# Mutations in a helical minibinder against a bacterial DUF6389 family protein

The binder covered a largely acidic surface of the target, a DUF6389 family protein from bacteria. Loops rich in glutamate and aspartate flanked a stretch of β-strands, and exposed aromatic side chains lay on both loops and strands. All structures and outcomes described here were computed, and none was tested at the bench.

Target sequence: MDKLISVESYQKELLAILRAHSEQALITLQALDTVLPEKTSAIQIGIHPNQEQDGTFTVMIHLDGPDLYVLNKAIEAYRTLFDVQYGEEGELEPEVPLFNSFNPPFEVNDVIVDTCFLWLEELWKSYGGTKSNIPAEVFGEDGYGSEEFKALTP

Starting binder, 88 residues: DLFERIFRRLKRLLKQLKEYKDDPQKKKVLKKRFEKRVRFFNKVVKKSENGSNSKYGFLARLYGAGSNKKEYIKEAKKIIKKYEKLAQ

Predicted starting complex, target first:
């Protein structure tokens, strides 16, 4: 029953879903800035796709600096920018394209990471960066994506 | 620990390859995943040996500083060698 979906068609659909969540992500980033510890040396935004490549993933903020546990606990309420999970009845929330883990039409996790890079670049420009201009980068967990790390510019 | 994480993922994939040895479609997908993880492992090891890029320093800090880095690299290489024999 799976229809053939191209990388381009999937990216377009996923990017639209991500953009529908940009306003909430901006609110989260603004709230994070109000509690950002002064010792923070960098912001690293991780894209964490499911190992089974089923289409689910999380976009999470990680602070770098001294005492990572203390730094990241300070922002715990605002770390998640986007989160695709299965509901109790098996539905995706948010609704993203589903993939058969053993018959993928392409490298799903690489495409997820690349699409999130596009979204996060535009989101960060809208956000304008932190008050103290802390450097920010995006990365795909476990080396997924076309680039390992990419700087975010406001 | 970054290298412990890499080792455990390779070990899990090898176990799945043995479990699904009689399923060509699952075997094909699992081989692709394993080999992608090996390429990531080789890249991380090379950069950690050369000291050429602090980006992997952040990954080490994120997953915790491992006192057993050399041990996990050695164990990961053993898993890769087992895979190579299986893939013949």
């Amino acid at each position: 029953m799976d229809k053939l979906i191209s990388v381009e068609s999937y990216q377009k659909e996923l990017l639209a879903i991500l953009r529908a969540h940009s306003e909430q992500a901006l609110i989260t980033l603004q709230a994070l800035d109000t509690v950002l510890p002064e010792k923070t040396s960098a912001i690293q935004i991780g894209i964490h796709p499911n190992q089974e490549q089923d289409g689910t993933f999380t976009v999470m903020i990680h602070l770098d600096g001294p005492d990572l546990y203390v730094l990241n606990k300070a922002i715990e309420a605002y770390r998640t920018l986007f989160d695709v999970q299965y509901g109790e009845e098996g539905e995706l929330e948010p609704e993203v394209p589903l993939f058969n883990s053993f018959n993928p039409p392409f490298e799903v996790n690489d495409v997820i990471v690349d699409t999130c890079f596009l979204w996060l670049e535009e989101l960060w420009k809208s956000y304008g960066g932190t008050k103290s201009n802390i450097p920010a980068e995006v990365f795909g967990e476990d080396g997924y994506g076309s680039e390992e790390f990419k700087a975010l510019t406001p | 620990d970054l290298f412990e994480r890499i080792f455990r993922r390779l070990k899990r994939l090898l176990k799945q390859l043995k479990e699904y040895k009689d399923d060509p479609q699952k075997k094909k997908v699992l081989k692709k995943r394993f080999e992608k993880r090996v390429r990531f492992f080789n890249k991380v090891v090379k950069k950690s040996e050369n000291g050429s890029n602090s980006k992997y320093g952040f990954l080490a800090r994120l997953y915790g500083a491992g006192s057993n880095k050399k041990e996990y690299i050695k164990e990961a290489k053993k898993i890769i060698k087992k895979y190579e024999k299986l893939a013949q």

In the starting model, the binder's first helix presented arginines to the acidic loops. Its second helix ran from target Phe102 to target Glu148, and its third lay across the strands. Each variant was made from the best design so far and compared with it.

## L10M

Mutant L10M was predicted to leave target binding essentially preserved. Position 10, in the binder's first helix, made no steady contact with the target as leucine or as methionine. Binder Phe58 slipped away from target Phe149 at no evident cost, and Leu10 was kept.

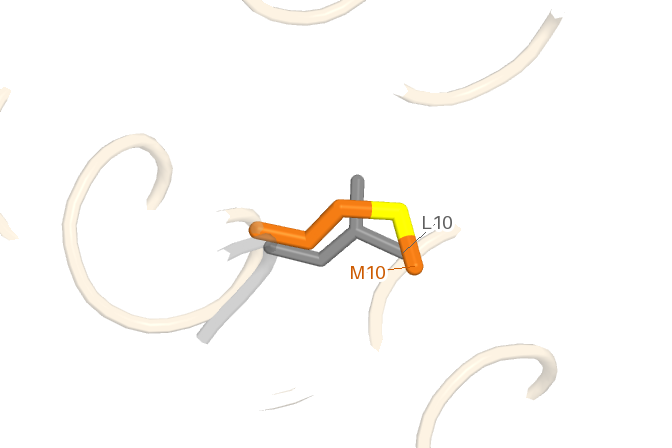
Close-up of L10M, with the old side chain in gray and the new in orange; target residues, blue in these views, were too distant to be drawn here. Throughout, dashed lines are the polar contacts of just the one model drawn; a bond that most other predictions lack is treated as absent in the text.

## L59F

The way I see the models, L59F was a large loss for binding. Leu59, in the binder's third helix, had rested against target Phe139 and Phe149. With phenylalanine there, the complex could not be modelled reliably. The larger, rigid ring may not have fitted where the branched leucine did, and the mutation was dropped.

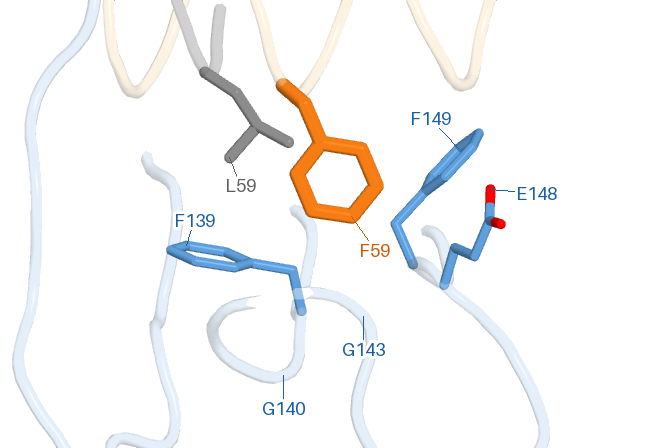
Close-up of L59F with target Phe139, Gly140, Gly143, Glu148 and Phe149.

## K55R

For the K55R variant, predicted binding to the target improved. Lys55, in the binder's third helix, had leaned on target Phe149. Arginine kept that contact and also reached target Glu137, lying against it and forming a salt bridge. Its broad guanidinium group plausibly suited a site with a carboxylate beside an aromatic ring. K55R was carried forward.

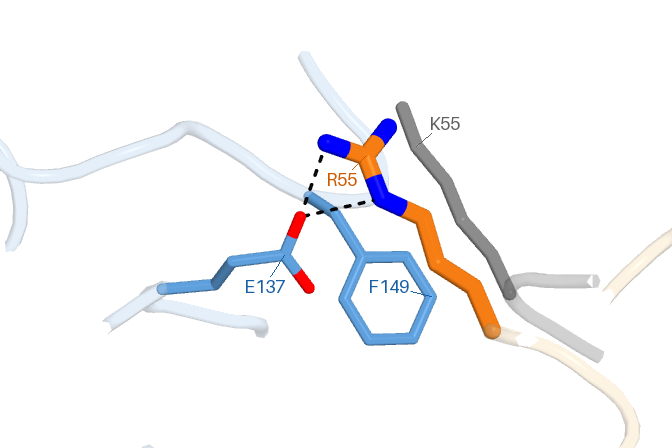
Close-up of K55R with target Glu137 and Phe149.

## R61N

With R61N installed, the design was expected to be a far inferior binder. Arg61 had tied the binder's third helix to target Asp64 through a salt bridge, and the asparagine variant yielded no trustworthy binding arrangement. Being short and neutral, asparagine probably lacked both the reach and the charge for that site. Arg61 stayed.

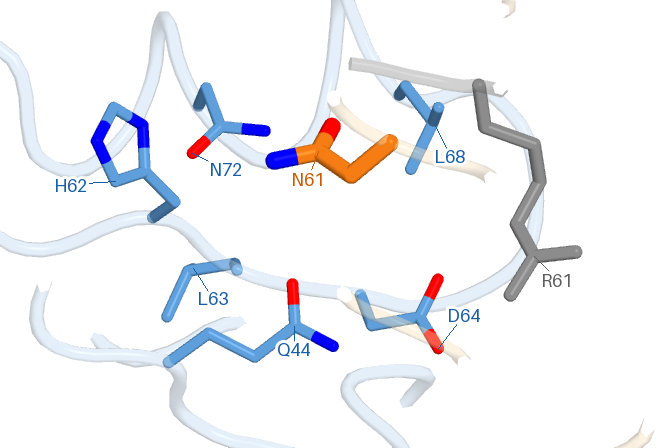
Close-up of R61N with target Gln44, His62, Leu63, Asp64, Leu68 and Asn72.

## F40Y

Mutant F40Y showed greatly enhanced target binding in the predictions. Phe40, in the binder's second helix, had covered target Asp142 and Gly143. Tyrosine covered the same residues and extended to target Glu148, and its hydroxyl may have been better suited to this polar edge.

Elsewhere, binder Tyr63 settled against target Glu141, and binder Arg33 formed a salt bridge with target Glu107. Binder Lys26 and Leu30 drew away from target Phe102, as did binder Lys32 from Glu107. F40Y joined K55R in the best design so far.

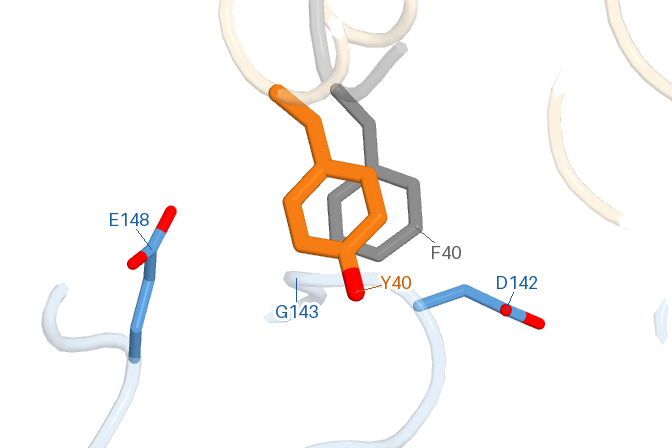
Close-up of F40Y with target Asp142, Gly143 and Glu148.

## G57Q

As I read the models, G57Q was a gain for binding. Neither glycine nor glutamine at this third-helix position touched the target consistently, so direct contacts did not explain the result. Glutamine favors a helix more than glycine does, and it may have steadied the segment bearing binder Phe58, Leu59 and Arg61.

Binder Arg5, Lys26 and Val29 gained packing against target Glu141, Phe102 and Pro104, respectively, while the Arg33 salt bridge to target Glu107 disappeared. G57Q was retained.

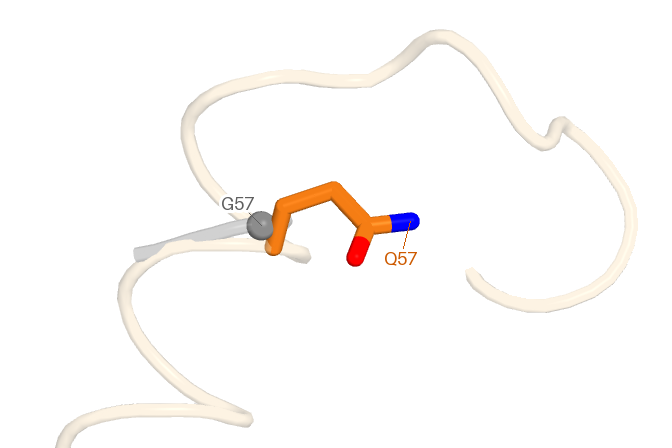
Close-up of G57Q, with no target residue near enough to be drawn.

## F58L

For the F58L variant, computed binding deteriorated sharply. Phe58, in the binder's third helix, had nestled among target Gln44, His62, Asp64, Phe139 and Phe149 on the strands. With leucine, the binder could not be placed on the target with confidence. The smaller side chain probably could not replace the ring's broad, flat surface. Phe58 was kept.

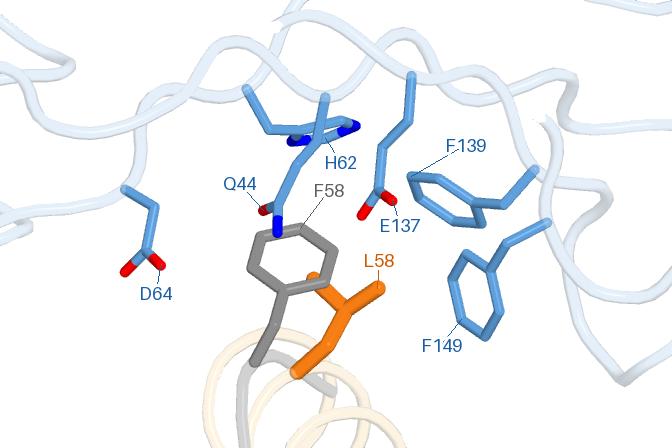
Close-up of F58L with target Gln44, His62, Asp64, Glu137, Phe139 and Phe149.

## L10M on the F40Y/K55R/G57Q background

With L10M installed on this background, the design was predicted to be an inferior binder. Position 10 again stayed clear of the target. However, binder Lys36 lost its salt bridge to target Glu107, and binder Arg37 and Tyr63 lost their packing against target Tyr144 and Glu141.

An indirect effect on the binder's own packing was possible, but the contacts did not reveal why a previously neutral mutation now carried a cost. Leu10 remained.

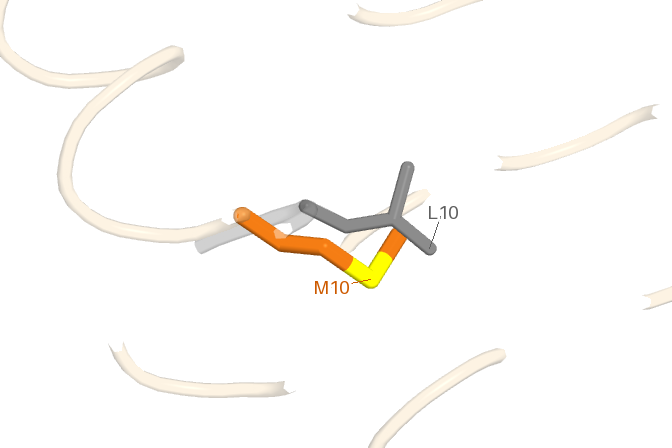
Close-up of L10M, with the old binder laid onto the new pose and no target residue in drawing range.

## R5L

Mutant R5L had greatly diminished target binding in the models. Arg5, in the binder's first helix, had lain along target Glu141 and formed salt bridges with it and Asp142. Leucine made no lasting target contact.

Binder Arg9 and Arg37 picked up salt bridges to Glu141 and Asp142, respectively, but apparently could not compensate. Binder Val29 also left target Pro104, and binder Lys32 and Lys36 lost contacts with target Glu107. The mutation was discarded.

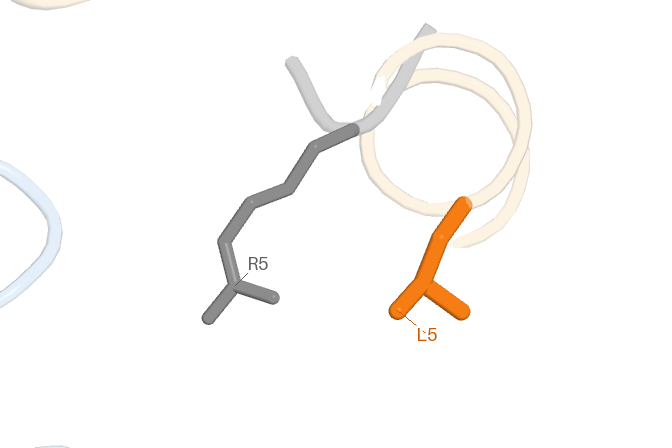
Close-up of R5L, with the old binder superimposed on the new pose and no target residue close enough to show.

## R5E

To my eye, the predictions made R5E a large loss for binding. Glutamate gave up the arginine's salt bridges and found no steady partner, probably in part because target Glu141 and Asp142 repelled it.

New contacts appeared around target Gln51 and Glu52, including a hydrogen bond from binder Gln16 to Glu52, while contacts with target Pro104 and Glu107 were again lost. Arg5 was kept.

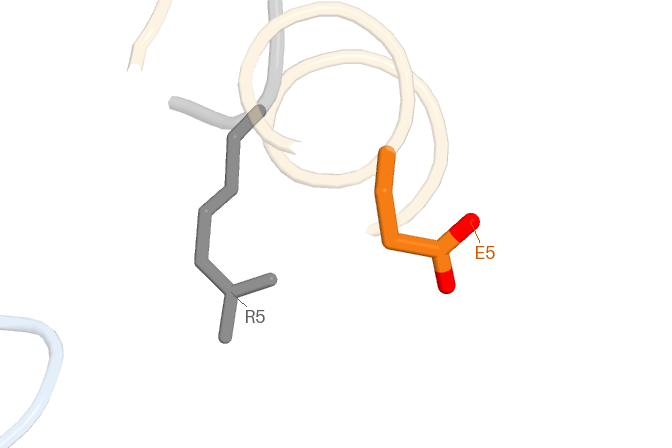
Close-up of R5E, with the old binder overlaid on the new pose and no target residue near enough to appear.

## Y40F

For the Y40F variant, modelled binding to the target deteriorated. Both rings covered target Asp142 and Gly143, and in this background neither held steady contact with target Glu148. Removing the hydroxyl cost the salt bridge between binder Lys36 and target Glu107, along with binder Tyr63's packing against target Glu141.

That Tyr63 contact had arrived with F40Y, which suggested that tyrosine helped by seating the surrounding interface. Tyr40 stayed.

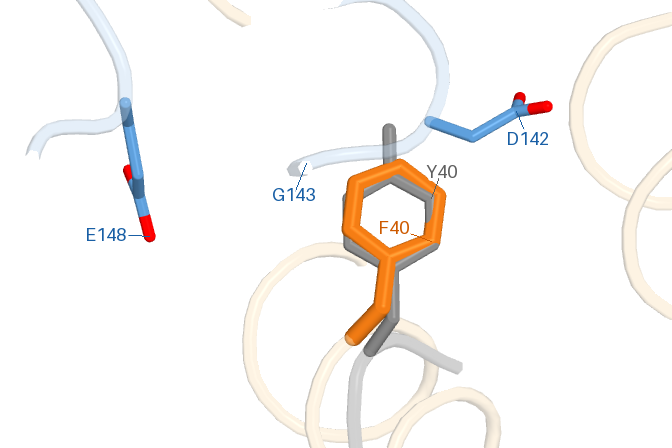
Close-up of Y40F with target Asp142, Gly143 and Glu148.

## R5W

With R5W installed, the design was computed to be a much poorer binder. Tryptophan did reach the target, resting against His48 and His62, but the arginine's salt bridges to Glu141 and Asp142 were gone. Binder Arg9 bridged to Glu141 instead, and binder Val29 and Lys32 lost hold of target Pro104 and Glu107.

Aliphatic, acidic and aromatic replacements had all fared badly, which pointed to a need for positive charge at position 5. R5W was not adopted.

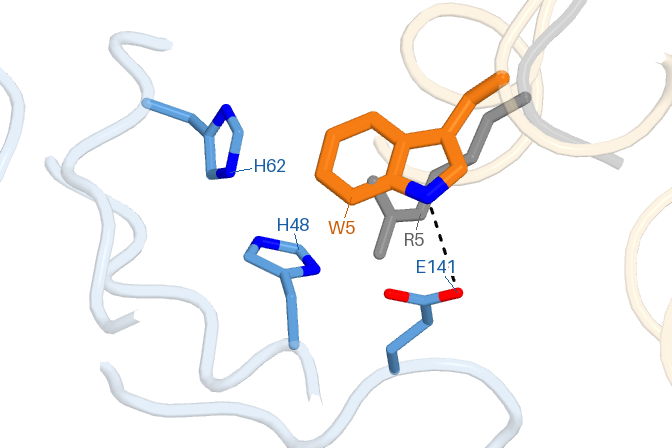
Close-up of R5W with target His48, His62 and Glu141, the old binder laid onto the new pose.

## L30E

Mutant L30E was predicted to have greatly diminished target binding. Leu30, in the binder's second helix, had regained its place against target Phe102 in the best design so far, whereas glutamate made no steady contact.

Neighboring binder Lys26 and Val29 also came off target Phe102 and Pro104, and binder Arg12 lost its salt bridge to target Glu52. A new contact between binder Lys43 and target Glu148 did not make up for this. A carboxylate was probably a poor match for this hydrophobic patch on an acidic surface, and Leu30 was retained.

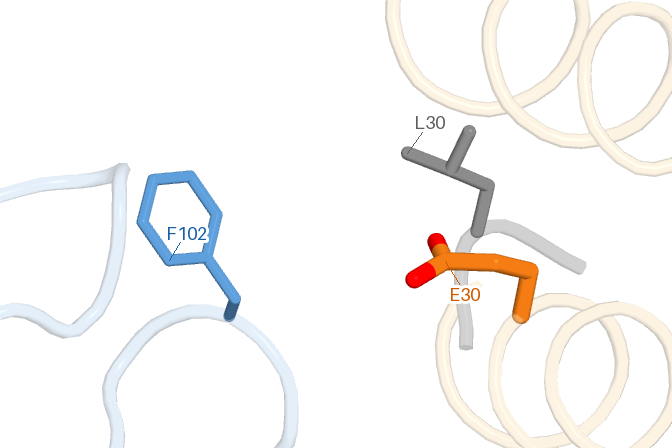
Close-up of L30E with target Phe102.

## R55K

By my reading of the models, R55K was a non-event for binding. In this background, lysine matched the arginine's salt bridge to target Glu137 and its contact with target Phe149. The earlier advantage of arginine therefore seemed to depend on the rest of the design. With nothing gained by reverting, Arg55 stayed.

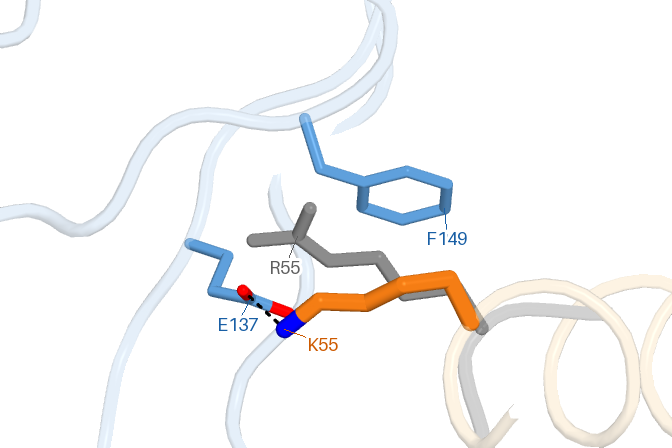
Close-up of R55K with target Glu137 and Phe149.

## R33K

For the R33K variant, predicted binding declined. Arg33, in the binder's second helix, had donated a hydrogen bond to the backbone of target Ser101. Lysine only grazed target Gln53 and Glu107.

Binder Arg9 gained a hydrogen bond to the backbone of target Gln51, but binder Arg5, Lys26 and Val29 lost packing against target Glu141, Phe102 and Pro104. Because the charge was unchanged, arginine's reach and hydrogen-bonding geometry were the likely difference. Arg33 was kept.

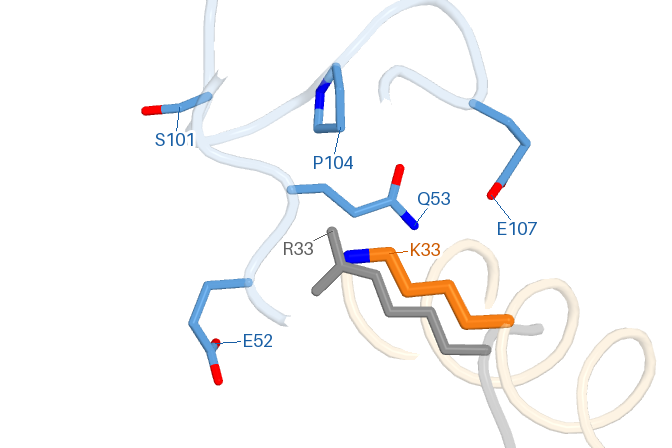
Close-up of R33K with target Glu52, Gln53, Ser101, Pro104 and Glu107.

## F58Y

With F58Y installed, the design was expected to be an inferior binder. Tyrosine kept the phenylalanine's contacts with target Gln44, Asp64, Phe139 and Phe149 but lost the one with His62. Binder Arg61 also came away from target Leu68, and binder Lys36 lost its salt bridge to target Glu107.

The ring was tolerated better than leucine had been, but its hydroxyl may have shifted it within a close-fitting site. Phe58 remained.

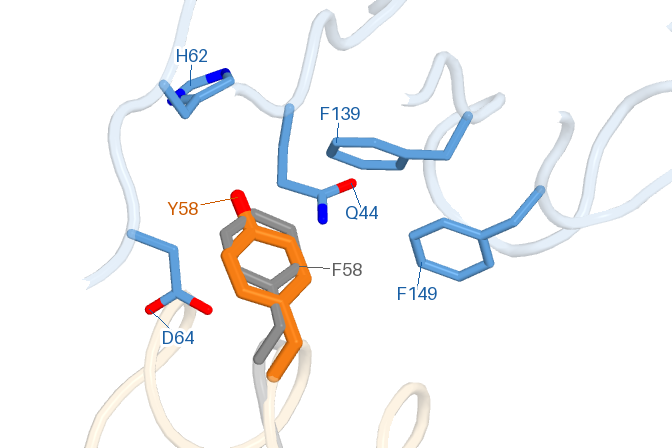
Close-up of F58Y with target Gln44, His62, Asp64, Phe139 and Phe149.

## The final design

The best design overall was F40Y/K55R/G57Q. It was predicted to bind far better than the starting design, and its interface was modelled with confidence.

Final sequence: DLFERIFRRLKRLLKQLKEYKDDPQKKKVLKKRFEKRVRYFNKVVKKSENGSNSRYQFLARLYGAGSNKKEYIKEAKKIIKKYEKLAQ

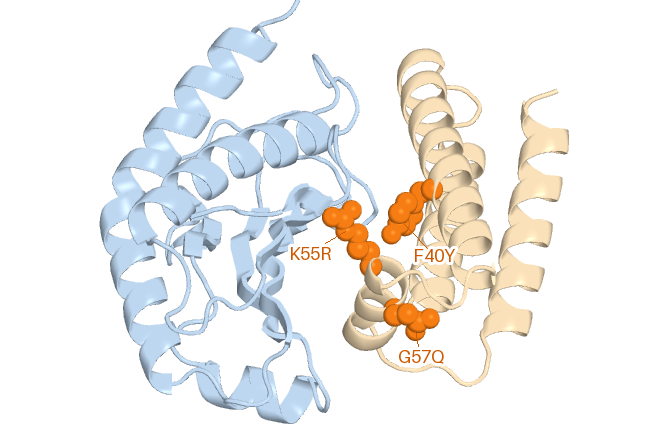
The whole final complex, with the target in pale blue, the binder in pale orange and the side chains that differ from the start as orange spheres.

## What the target wants from a binder

Over the target's strands, the predictions favored close-fitting hydrophobic residues: phenylalanine at binder position 58 and leucine at 59, beside target Phe139 and Phe149. They also favored leucine at 30 against target Phe102, and tyrosine at 40 over target Asp142 and Gly143.

Around these contacts, the models favored long, basic side chains. Binder Arg5 served target Glu141 and Asp142, Arg61 paired with target Asp64, and Arg33 reached the backbone of target Ser101. In the final background, either arginine or lysine at 55 suited target Glu137. Away from the interface, glutamine was preferred to glycine at 57, and leucine was the safer choice at 10.

The predictions argued against removing the positive charge at 5 or 61, placing an acid at 30, enlarging Leu59, and shrinking or hydroxylating Phe58. Even conservative swaps, such as lysine at 33 or phenylalanine at 40, carried a predicted cost.